# Side-chain swaps in a nanobody against a ricin B lectin domain

The starting design is a 122-residue nanobody modelled against a ricin B lectin domain-containing protein from Pseudomonadota.

Target sequence: MKNLTAVICLTLAVILGNVGHSHALQKRVVEIYLTNQLDDERGFCVDIKGHKTRAKIDRGLQAHTCYSYQGSISVDQGFDATELTKNKFFLPAFDVCMEAASSNGPTNLRLSPCRDEKLQGFEFQKAGTITPTRNRGLCLTVAGGNSRKGGGGSPVHLMRNLSLQPCGDSLSHLQRWATRDAN

Starting nanobody: QVQLQESGGGLVQAGGSLRLSCAASGNTDDIFAMGWYRQAPGKEREFVASIVANIGTFYADSVKGRFTISRDNAKNTVYLQMNSLKPEDTAVYYCAVALSSRVGSEEDWNYWGQGTQVTVSS

In silico complex, binder last:
Amino acid sequence: MKNLTAVICLTLAVILGNVGHSHALQKRVVEIYLTNQLDDERGFCVDIKGHKTRAKIDRGLQAHTCYSYQGSISVDQGFDATELTKNKFFLPAFDVCMEAASSNGPTNLRLSPCRDEKLQGFEFQKAGTITPTRNRGLCLTVAGGNSRKGGGGSPVHLMRNLSLQPCGDSLSHLQRWATRDAN
Amino acid sequence: QVQLQESGGGLVQAGGSLRLSCAASGNTDDIFAMGWYRQAPGKEREFVASIVANIGTFYADSVKGRFTISRDNAKNTVYLQMNSLKPEDTAVYYCAVALSSRVGSEEDWNYWGQGTQVTVSS
Repeated sequence: MKNLTAVICLTLAVILGNVGHSHALQKRVVEIYLTNQLDDERGFCVDIKGHKTRAKIDRGLQAHTCYSYQGSISVDQGFDATELTKNKFFLPAFDVCMEAASSNGPTNLRLSPCRDEKLQGFEFQKAGTITPTRNRGLCLTVAGGNSRKGGGGSPVHLMRNLSLQPCGDSLSHLQRWATRDAN
Repeated sequence: QVQLQESGGGLVQAGGSLRLSCAASGNTDDIFAMGWYRQAPGKEREFVASIVANIGTFYADSVKGRFTISRDNAKNTVYLQMNSLKPEDTAVYYCAVALSSRVGSEEDWNYWGQGTQVTVSS
């Protein structure tokens, strides 16, 4: 049980404090987007398949047009920024981490409860690639070719498969990522 | 093979300001993150602030709102603007560099400077 007097933020903050105040330490959430926008001005973000709060973690991850153009990051595209510095691609709204299906590849991604699991380790590299800590020769990759249309949106959202593929300069337009906060 | 040189430390009265600089040289092309740690006498070294490419900036709770980290990529230099300084900010400040996004612990940083003394008198 936390000491309520300690929350007193202590005494100075108490003048303004209330029960909800203590957790102004909101998780800073970012979207992870492909720097090449491909065939849609909204660009593509790492996304849990399904729809926003109703995303289906057992269906895994995809590349999906980003929601940030609407002024906020969708929960199914929101990653904890601090956990990225700890090798974890954590989606707090669903309490899951991105996980490689195998240390050898090419391979798929899945979503699992966050744990001390080497297959859940990923790092951003200087060039913008995202690589598994178990195999830095693999890169998070959006599928080439045509996008699929989703079930909604105006304009309709686009989707592409997402997987771990060999890193390569010829694939840089499908393998370079960045993050951004809600606008 | 990255060399780090801090500057800007010194003696200042409480409430004052200092700006620390850390210039990186050598094989700087792969620098992903730059940050500051500090160590007060008799204490363990603690995180102060970091700027991490593609992810953003991070601050220790004790310095939020008073300190600002920034980076000049053309000069491979990180800055720490320290305002509203308090005696408890007295420490040796160390610059650090990392080559990837893994910077969650002190041990994750690849290269360190020699440190610069900041002394805040009451």

Residues are numbered sequentially along each chain, without an antibody scheme. In CDR1, Phe32 lies against target Phe124, Gln125 and Lys126, and the Asp29 backbone hydrogen-bonds to that lysine. In CDR2, Asn54 and Ile55 also meet target Phe124, while Phe58 rests on the target helix at Ala81 and Thr85. CDR3 reaches target Glu123 and Phe124 through Ser100 and Ser101, and pairs its backbone with that of target Thr85 through Val103 and Gly104.

Every structure and outcome here is an in silico prediction, with binding judged by a model's assessment of the interface rather than by experiment. Each candidate is made from, and compared with, the best design so far, called the parent sequence. Swaps always refer to nanobody residues.

## Ser101Asn

Ser101Asn, in CDR3, is expected to give a weaker binder. Serine sits against target Phe124 and hydrogen-bonds to its backbone. Asparagine may be too long to do the same, though the candidate has no reliable pose to confirm this. Ser101 stays.

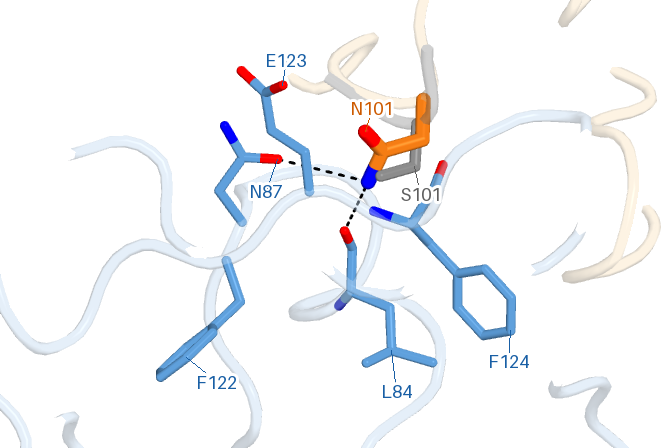
Ser101Asn near target Glu123 and Phe124, with the old side chain in gray, the new one in orange and target residues in blue. These views use one predicted model apiece and draw its polar contacts as dashes; the text counts only contacts that most of the models share.

## Asn54His

The calculation strongly favors Asn54His, and this CDR2 swap enters the parent sequence. Asparagine touches target Phe124 and pairs backbone to backbone with target Thr179. Histidine keeps these contacts, adds hydrogen bonding to Thr179, and settles against target Lys126 and Gly128, bonding to their backbones. Its ring offers both a flat surface and polar nitrogens, which probably suits a loop with exposed main chain.

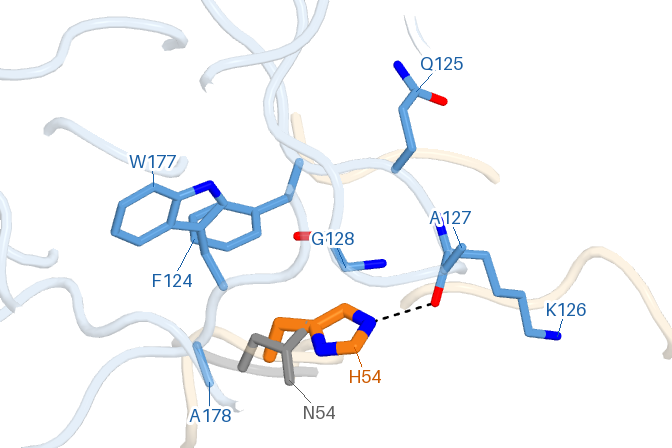
Asn54His beside target Phe124, Lys126 and Gly128.

## Phe58Val

Phe58Val leaves predicted binding about the same and is not kept. The CDR2 phenylalanine covers target Ala81 and Thr85, whereas the smaller valine touches Thr82. Elsewhere, nanobody Ile55 gains target Thr85 and nanobody Arg102 gains target Asn87, while the nanobody's Ile31 backbone loses a hydrogen bond to target Lys126. These shifts may offset one another.

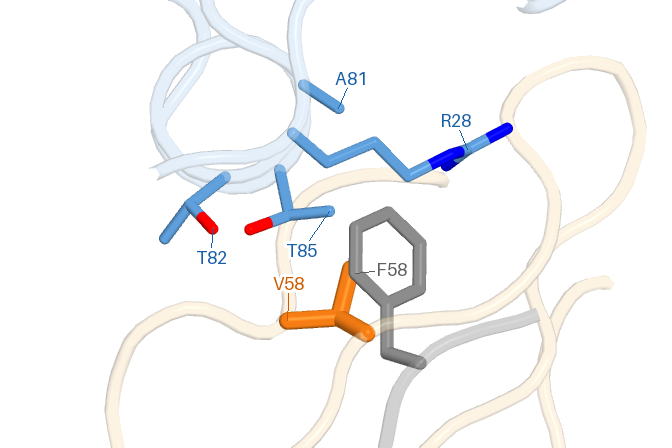
Phe58Val with target Ala81, Thr82 and Thr85.

## Ala53Val

With Ala53Val, the nanobody is expected to be a stronger binder, and the swap is carried forward. Neither residue makes a lasting contact with the target, so contacts do not explain the gain. A branched side chain might steady CDR2 next to His54.

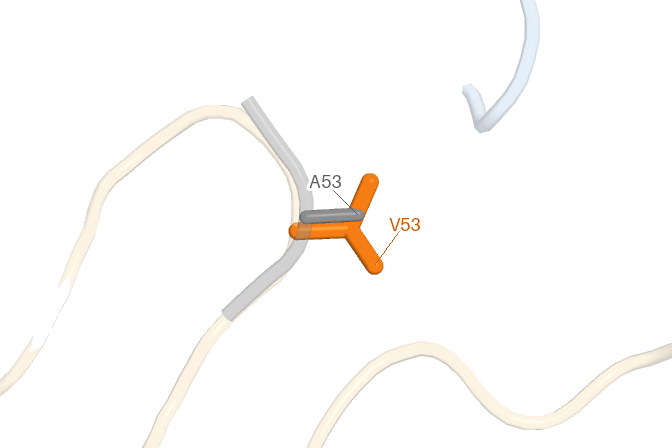
Ala53Val, with no target residue close enough to be drawn.

## Ser101Tyr

Ser101Tyr is heavily disfavored by the calculation and is dropped. In this parent, serine only grazes target Leu84, Thr85, Asn87, Glu123 and Phe124. The tyrosine candidate cannot be placed with confidence. A plausible reading is that so many close neighbors leave little room for a ring.

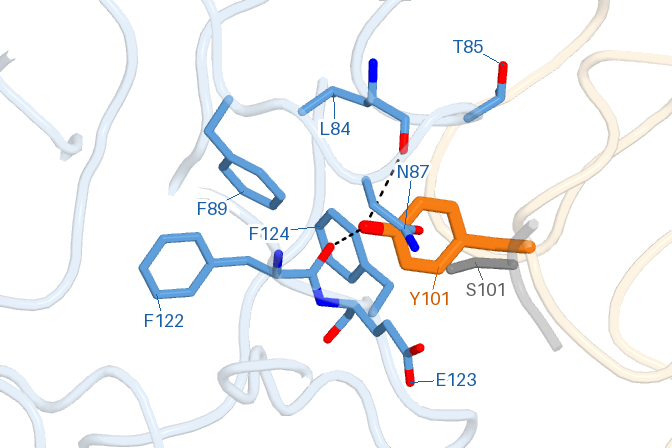
Ser101Tyr among target Leu84, Thr85, Asn87, Glu123 and Phe124.

## His54Asn

His54Asn, a return to the starting residue, is expected to make a much weaker binder. Asparagine still touches target Phe124 and bonds to the backbones of Gln125 and Lys126, but it loses target Gly128 and the main-chain pairing with Thr179. A new contact between nanobody Ser101 and target Phe124 evidently does not compensate. His54 remains.

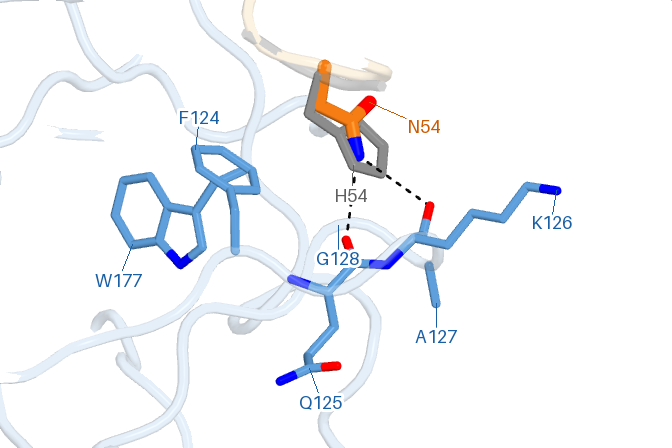
His54Asn alongside the target stretch from Phe124 to Gly128.

## Ile55Gln

The calculation is indifferent to Ile55Gln, so the parent keeps its CDR2 isoleucine. That residue nestles against target Leu84, Thr85 and Phe124, with its backbone bonded to target Arg28 and Thr179. Glutamine retains only Phe124.

The neighbors adjust. Nanobody His54, Thr57 and Ser101 gain contacts with target Ala178, Arg28 and Phe124, respectively. Meanwhile, His54 gives up hydrogen bonds to target Gln125 and Thr179, and nanobody Phe58 leaves target Thr82. The even result may reflect this exchange.

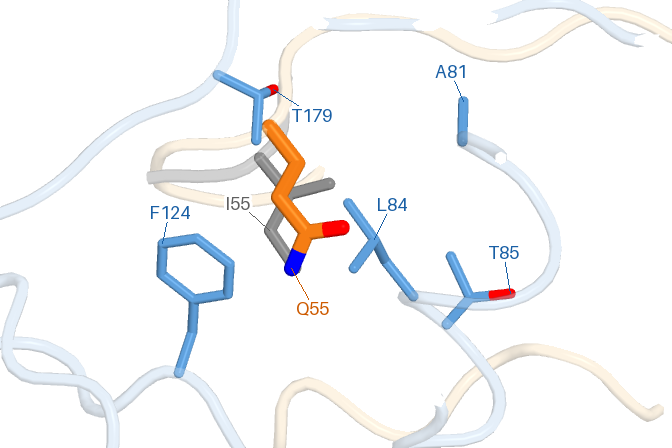
Ile55Gln near target Leu84, Thr85, Phe124 and Thr179.

## Phe58Leu

Phe58Leu is favored by the calculation and joins the parent sequence. Phenylalanine here spans target Ala81, Thr82 and Thr85, while leucine touches only Ala81. The nanobody's Thr57 backbone, however, gains a hydrogen bond to target Arg28. Leucine may let CDR2 settle more comfortably while keeping a hydrophobic contact with the helix.

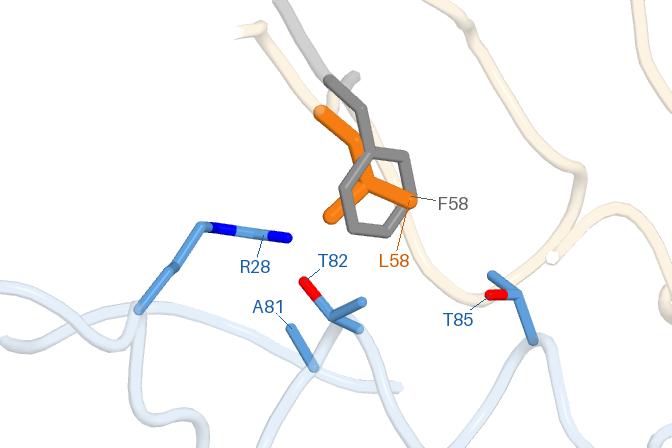
Phe58Leu with target Arg28, Ala81, Thr82 and Thr85.

## His54Asn/Gly104Asp

A much weaker binder is expected from His54Asn/Gly104Asp, and neither swap is kept. Asn54 again loses target Gly128 and the main-chain pairing with target Thr179. In CDR3, Asp104 lies against target Lys86 but lacks glycine's backbone bond to Thr85. Any attraction to the lysine is apparently not enough. His54Asn alone is very costly in an earlier parent, so the aspartate's share is unknown.

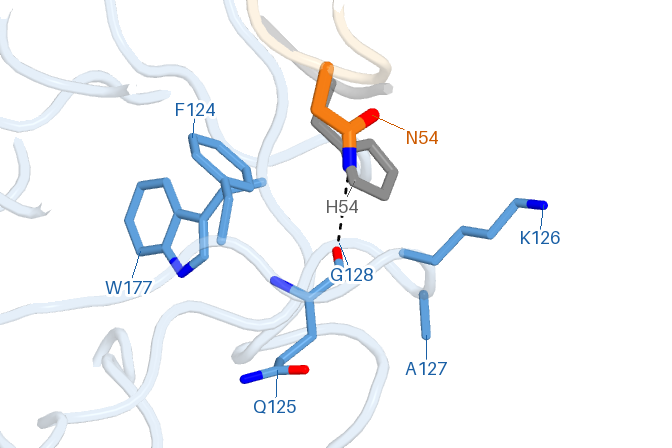
His54Asn beside target Phe124, Gln125 and Gly128.

## Ile55Tyr/Ser101Asp

The calculation strongly disfavors Ile55Tyr/Ser101Asp, leaving the parent unchanged. Nanobody Ile55 and Ser101 both border target Leu84, Thr85 and Phe124, and the swaps bring a bulky ring and a charge to that largely nonpolar patch. Crowding or charge burial could be responsible, but there is no trustworthy pose and neither swap is isolated.

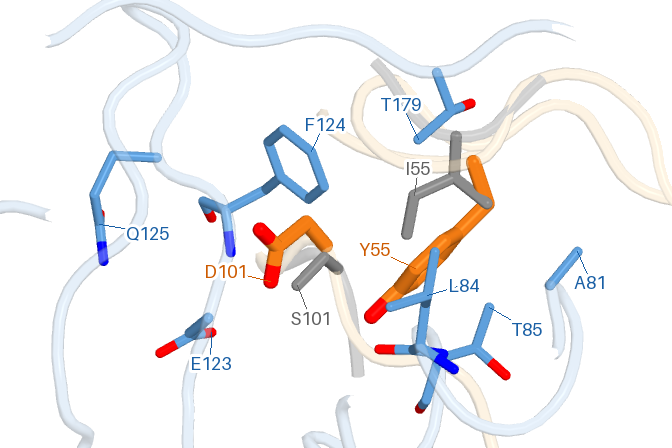
Ile55Tyr/Ser101Asp laid onto the earlier design's pose, near target Leu84, Thr85, Glu123 and Phe124.

## Thr57Ile

Thr57Ile makes no appreciable difference to predicted binding and is set aside. Either CDR2 residue hydrogen-bonds to target Arg28 through its backbone, which likely explains why the threonine hydroxyl is dispensable.

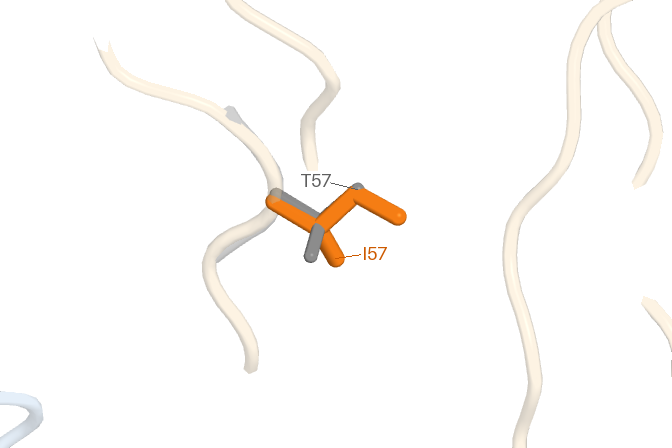
Thr57Ile, with no target residue near enough to appear.

## Ser100Thr

Ser100Thr comes out level with the parent, and serine stays. Both residues only brush target Glu123 from CDR3, so the added methyl group seems to find nothing useful to cover.

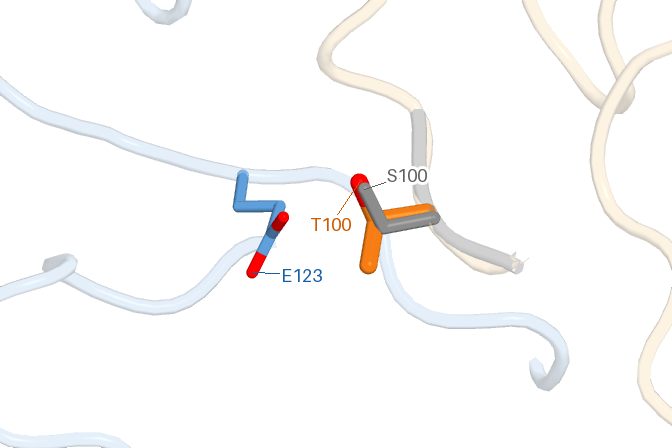
Ser100Thr next to target Glu123.

## His54Tyr

His54Tyr is expected to bind about as well as the parent and is not adopted. Tyrosine preserves the contacts with target Phe124 and Gly128 and the hydrogen bonds to target Lys126, Gly128 and Thr179. It loses the bond to target Gln125 but spreads onto Lys126, Ala127 and Ala178. This suggests that the site accepts either polar ring, since both reach Gly128 and asparagine does not.

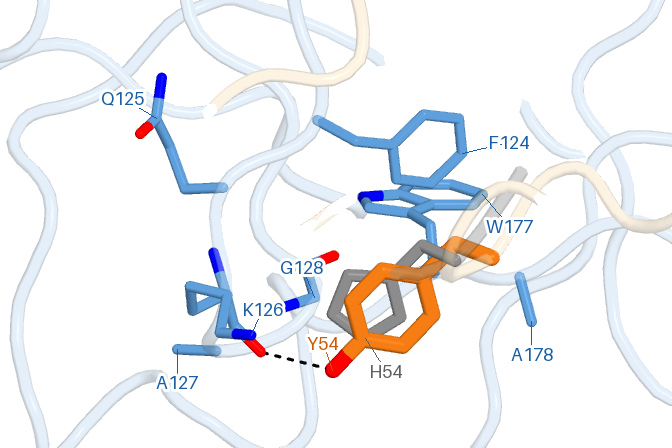
His54Tyr with target Phe124, Lys126, Ala127, Gly128 and Ala178.

## Ser100Leu

Predicted binding holds steady with Ser100Leu, so the parent stands. Leucine, like serine, makes only glancing contact with target Glu123. Neither size nor polarity appears to matter much among the residues tried here.

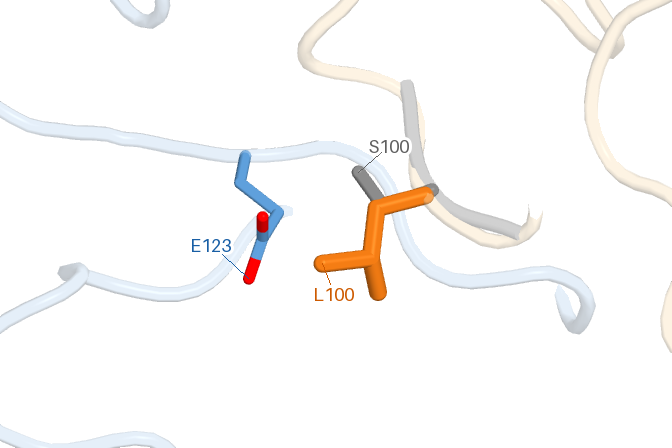
Ser100Leu next to target Glu123.

## Ile55Gln/Gly104Ser

Ile55Gln/Gly104Ser is sharply disfavored by the calculation and is discarded. Gln55 holds on to target Phe124 and Thr179 but loses Leu84, Thr85 and Arg28. Ser104 leans on target Thr85 and Lys86 without glycine's backbone bond, and nanobody His54 loses its bond to target Gln125. Ile55Gln alone is neutral in an earlier parent, so suspicion falls on Gly104Ser or on the combination.

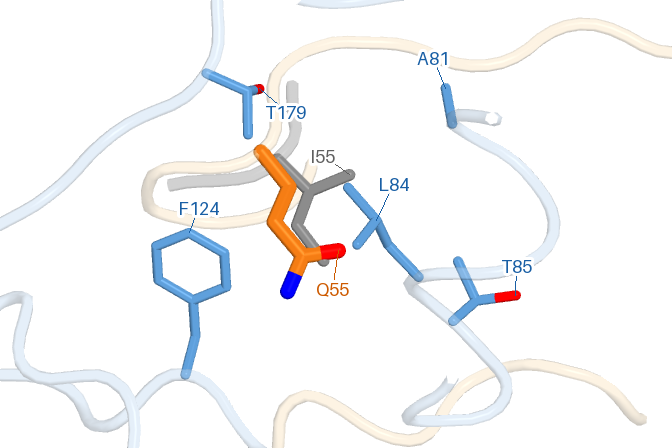
Ile55Gln among target Leu84, Thr85, Phe124 and Thr179.

## Gly104Val

The Gly104Val candidate is expected to be a weaker binder, and glycine is retained. Valine touches target Lys86 and forfeits the backbone bond to target Thr85, as aspartate and serine do. Glycine probably allows a backbone shape or close approach that a side chain hinders.

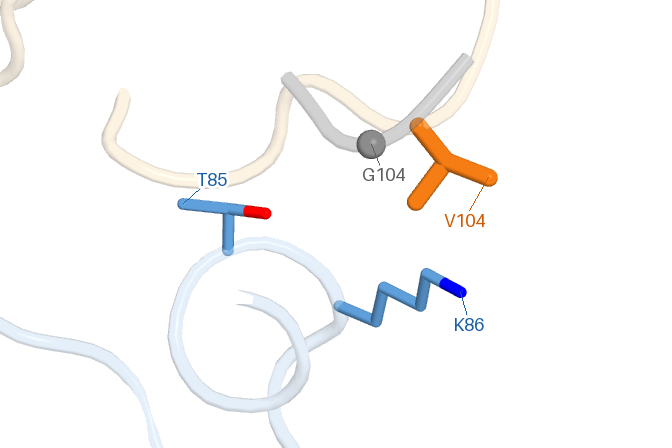
Gly104Val beside target Thr85 and Lys86.

## Arg102Leu

Arg102Leu is neither favored nor disfavored, and it is not carried forward. The CDR3 arginine skims target Thr85, Asn87 and Glu123, while leucine rests against target Lys86. The positive charge seems to contribute little despite the nearby glutamate.

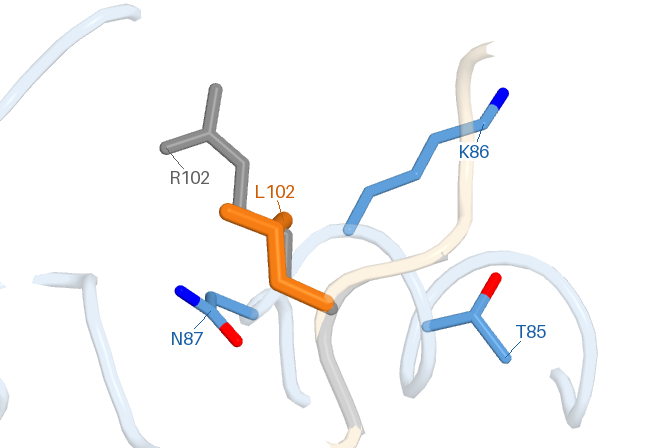
Arg102Leu near target Thr85, Lys86 and Asn87, with the old binder laid onto the new pose.

## Phe32Met/Val103Thr

Phe32Met/Val103Thr is expected to be a stronger binder and becomes the parent sequence. In CDR1, methionine keeps phenylalanine's contacts with target Gln125 and Lys126 but not Phe124. In CDR3, threonine preserves the backbone bond to target Thr85 while losing valine's packing there. These losses do not explain the improvement, and neither swap can be credited separately.

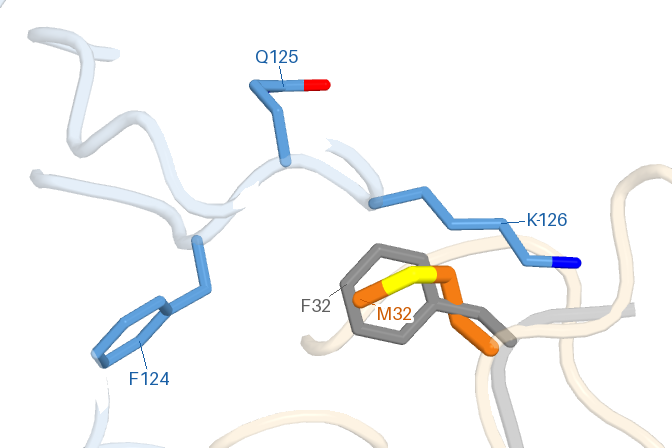
Phe32Met with target Phe124, Gln125 and Lys126.

## Phe32Met/Ala53Val/Asn54His/Phe58Leu/Val103Thr

The best design overall carries these swaps together. It is expected to be a much stronger binder than the starting nanobody, and its interface is modelled with confidence.

Final sequence: QVQLQESGGGLVQAGGSLRLSCAASGNTDDIMAMGWYRQAPGKEREFVASIVVHIGTLYADSVKGRFTISRDNAKNTVYLQMNSLKPEDTAVYYCAVALSSRTGSEEDWNYWGQGTQVTVSS

In this model, nanobody Ser100 hydrogen-bonds to target Glu123, and nanobody Ser101 to the backbone of target Phe124. Framework residues Asp61 and Lys64 also touch target Ala24 and Gln26, respectively.

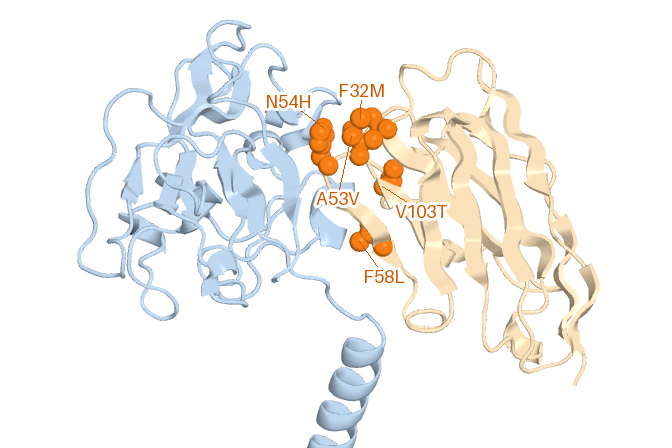
The whole final complex, with the target in pale blue, the binder in pale orange and side chains that differ from the start as orange spheres.

## What this target wants

The predictions favor a binder that covers target Phe124 and hydrogen-bonds to the target backbone at Thr85, Thr179 and the stretch from Gln125 to Gly128. The clearest preference is for a polar ring at nanobody position 54, histidine or tyrosine, that reaches target Gly128. Around it, the calculation prefers valine to alanine at 53 and leucine to phenylalanine at 58. Isoleucine at 55 bridges the target helix and Phe124, although glutamine is tolerated as a single swap.

In CDR3, the predictions favor a small serine at 101 and glycine at 104. Threonine at 103 and methionine at CDR1 position 32 are supported only as a pair. Nanobody positions 57, 100 and 102 accept the swaps tried without benefit. The changes to avoid, by these calculations, are asparagine at 54, larger residues at 101, and side chains at 104 that displace the backbone bond to target Thr85.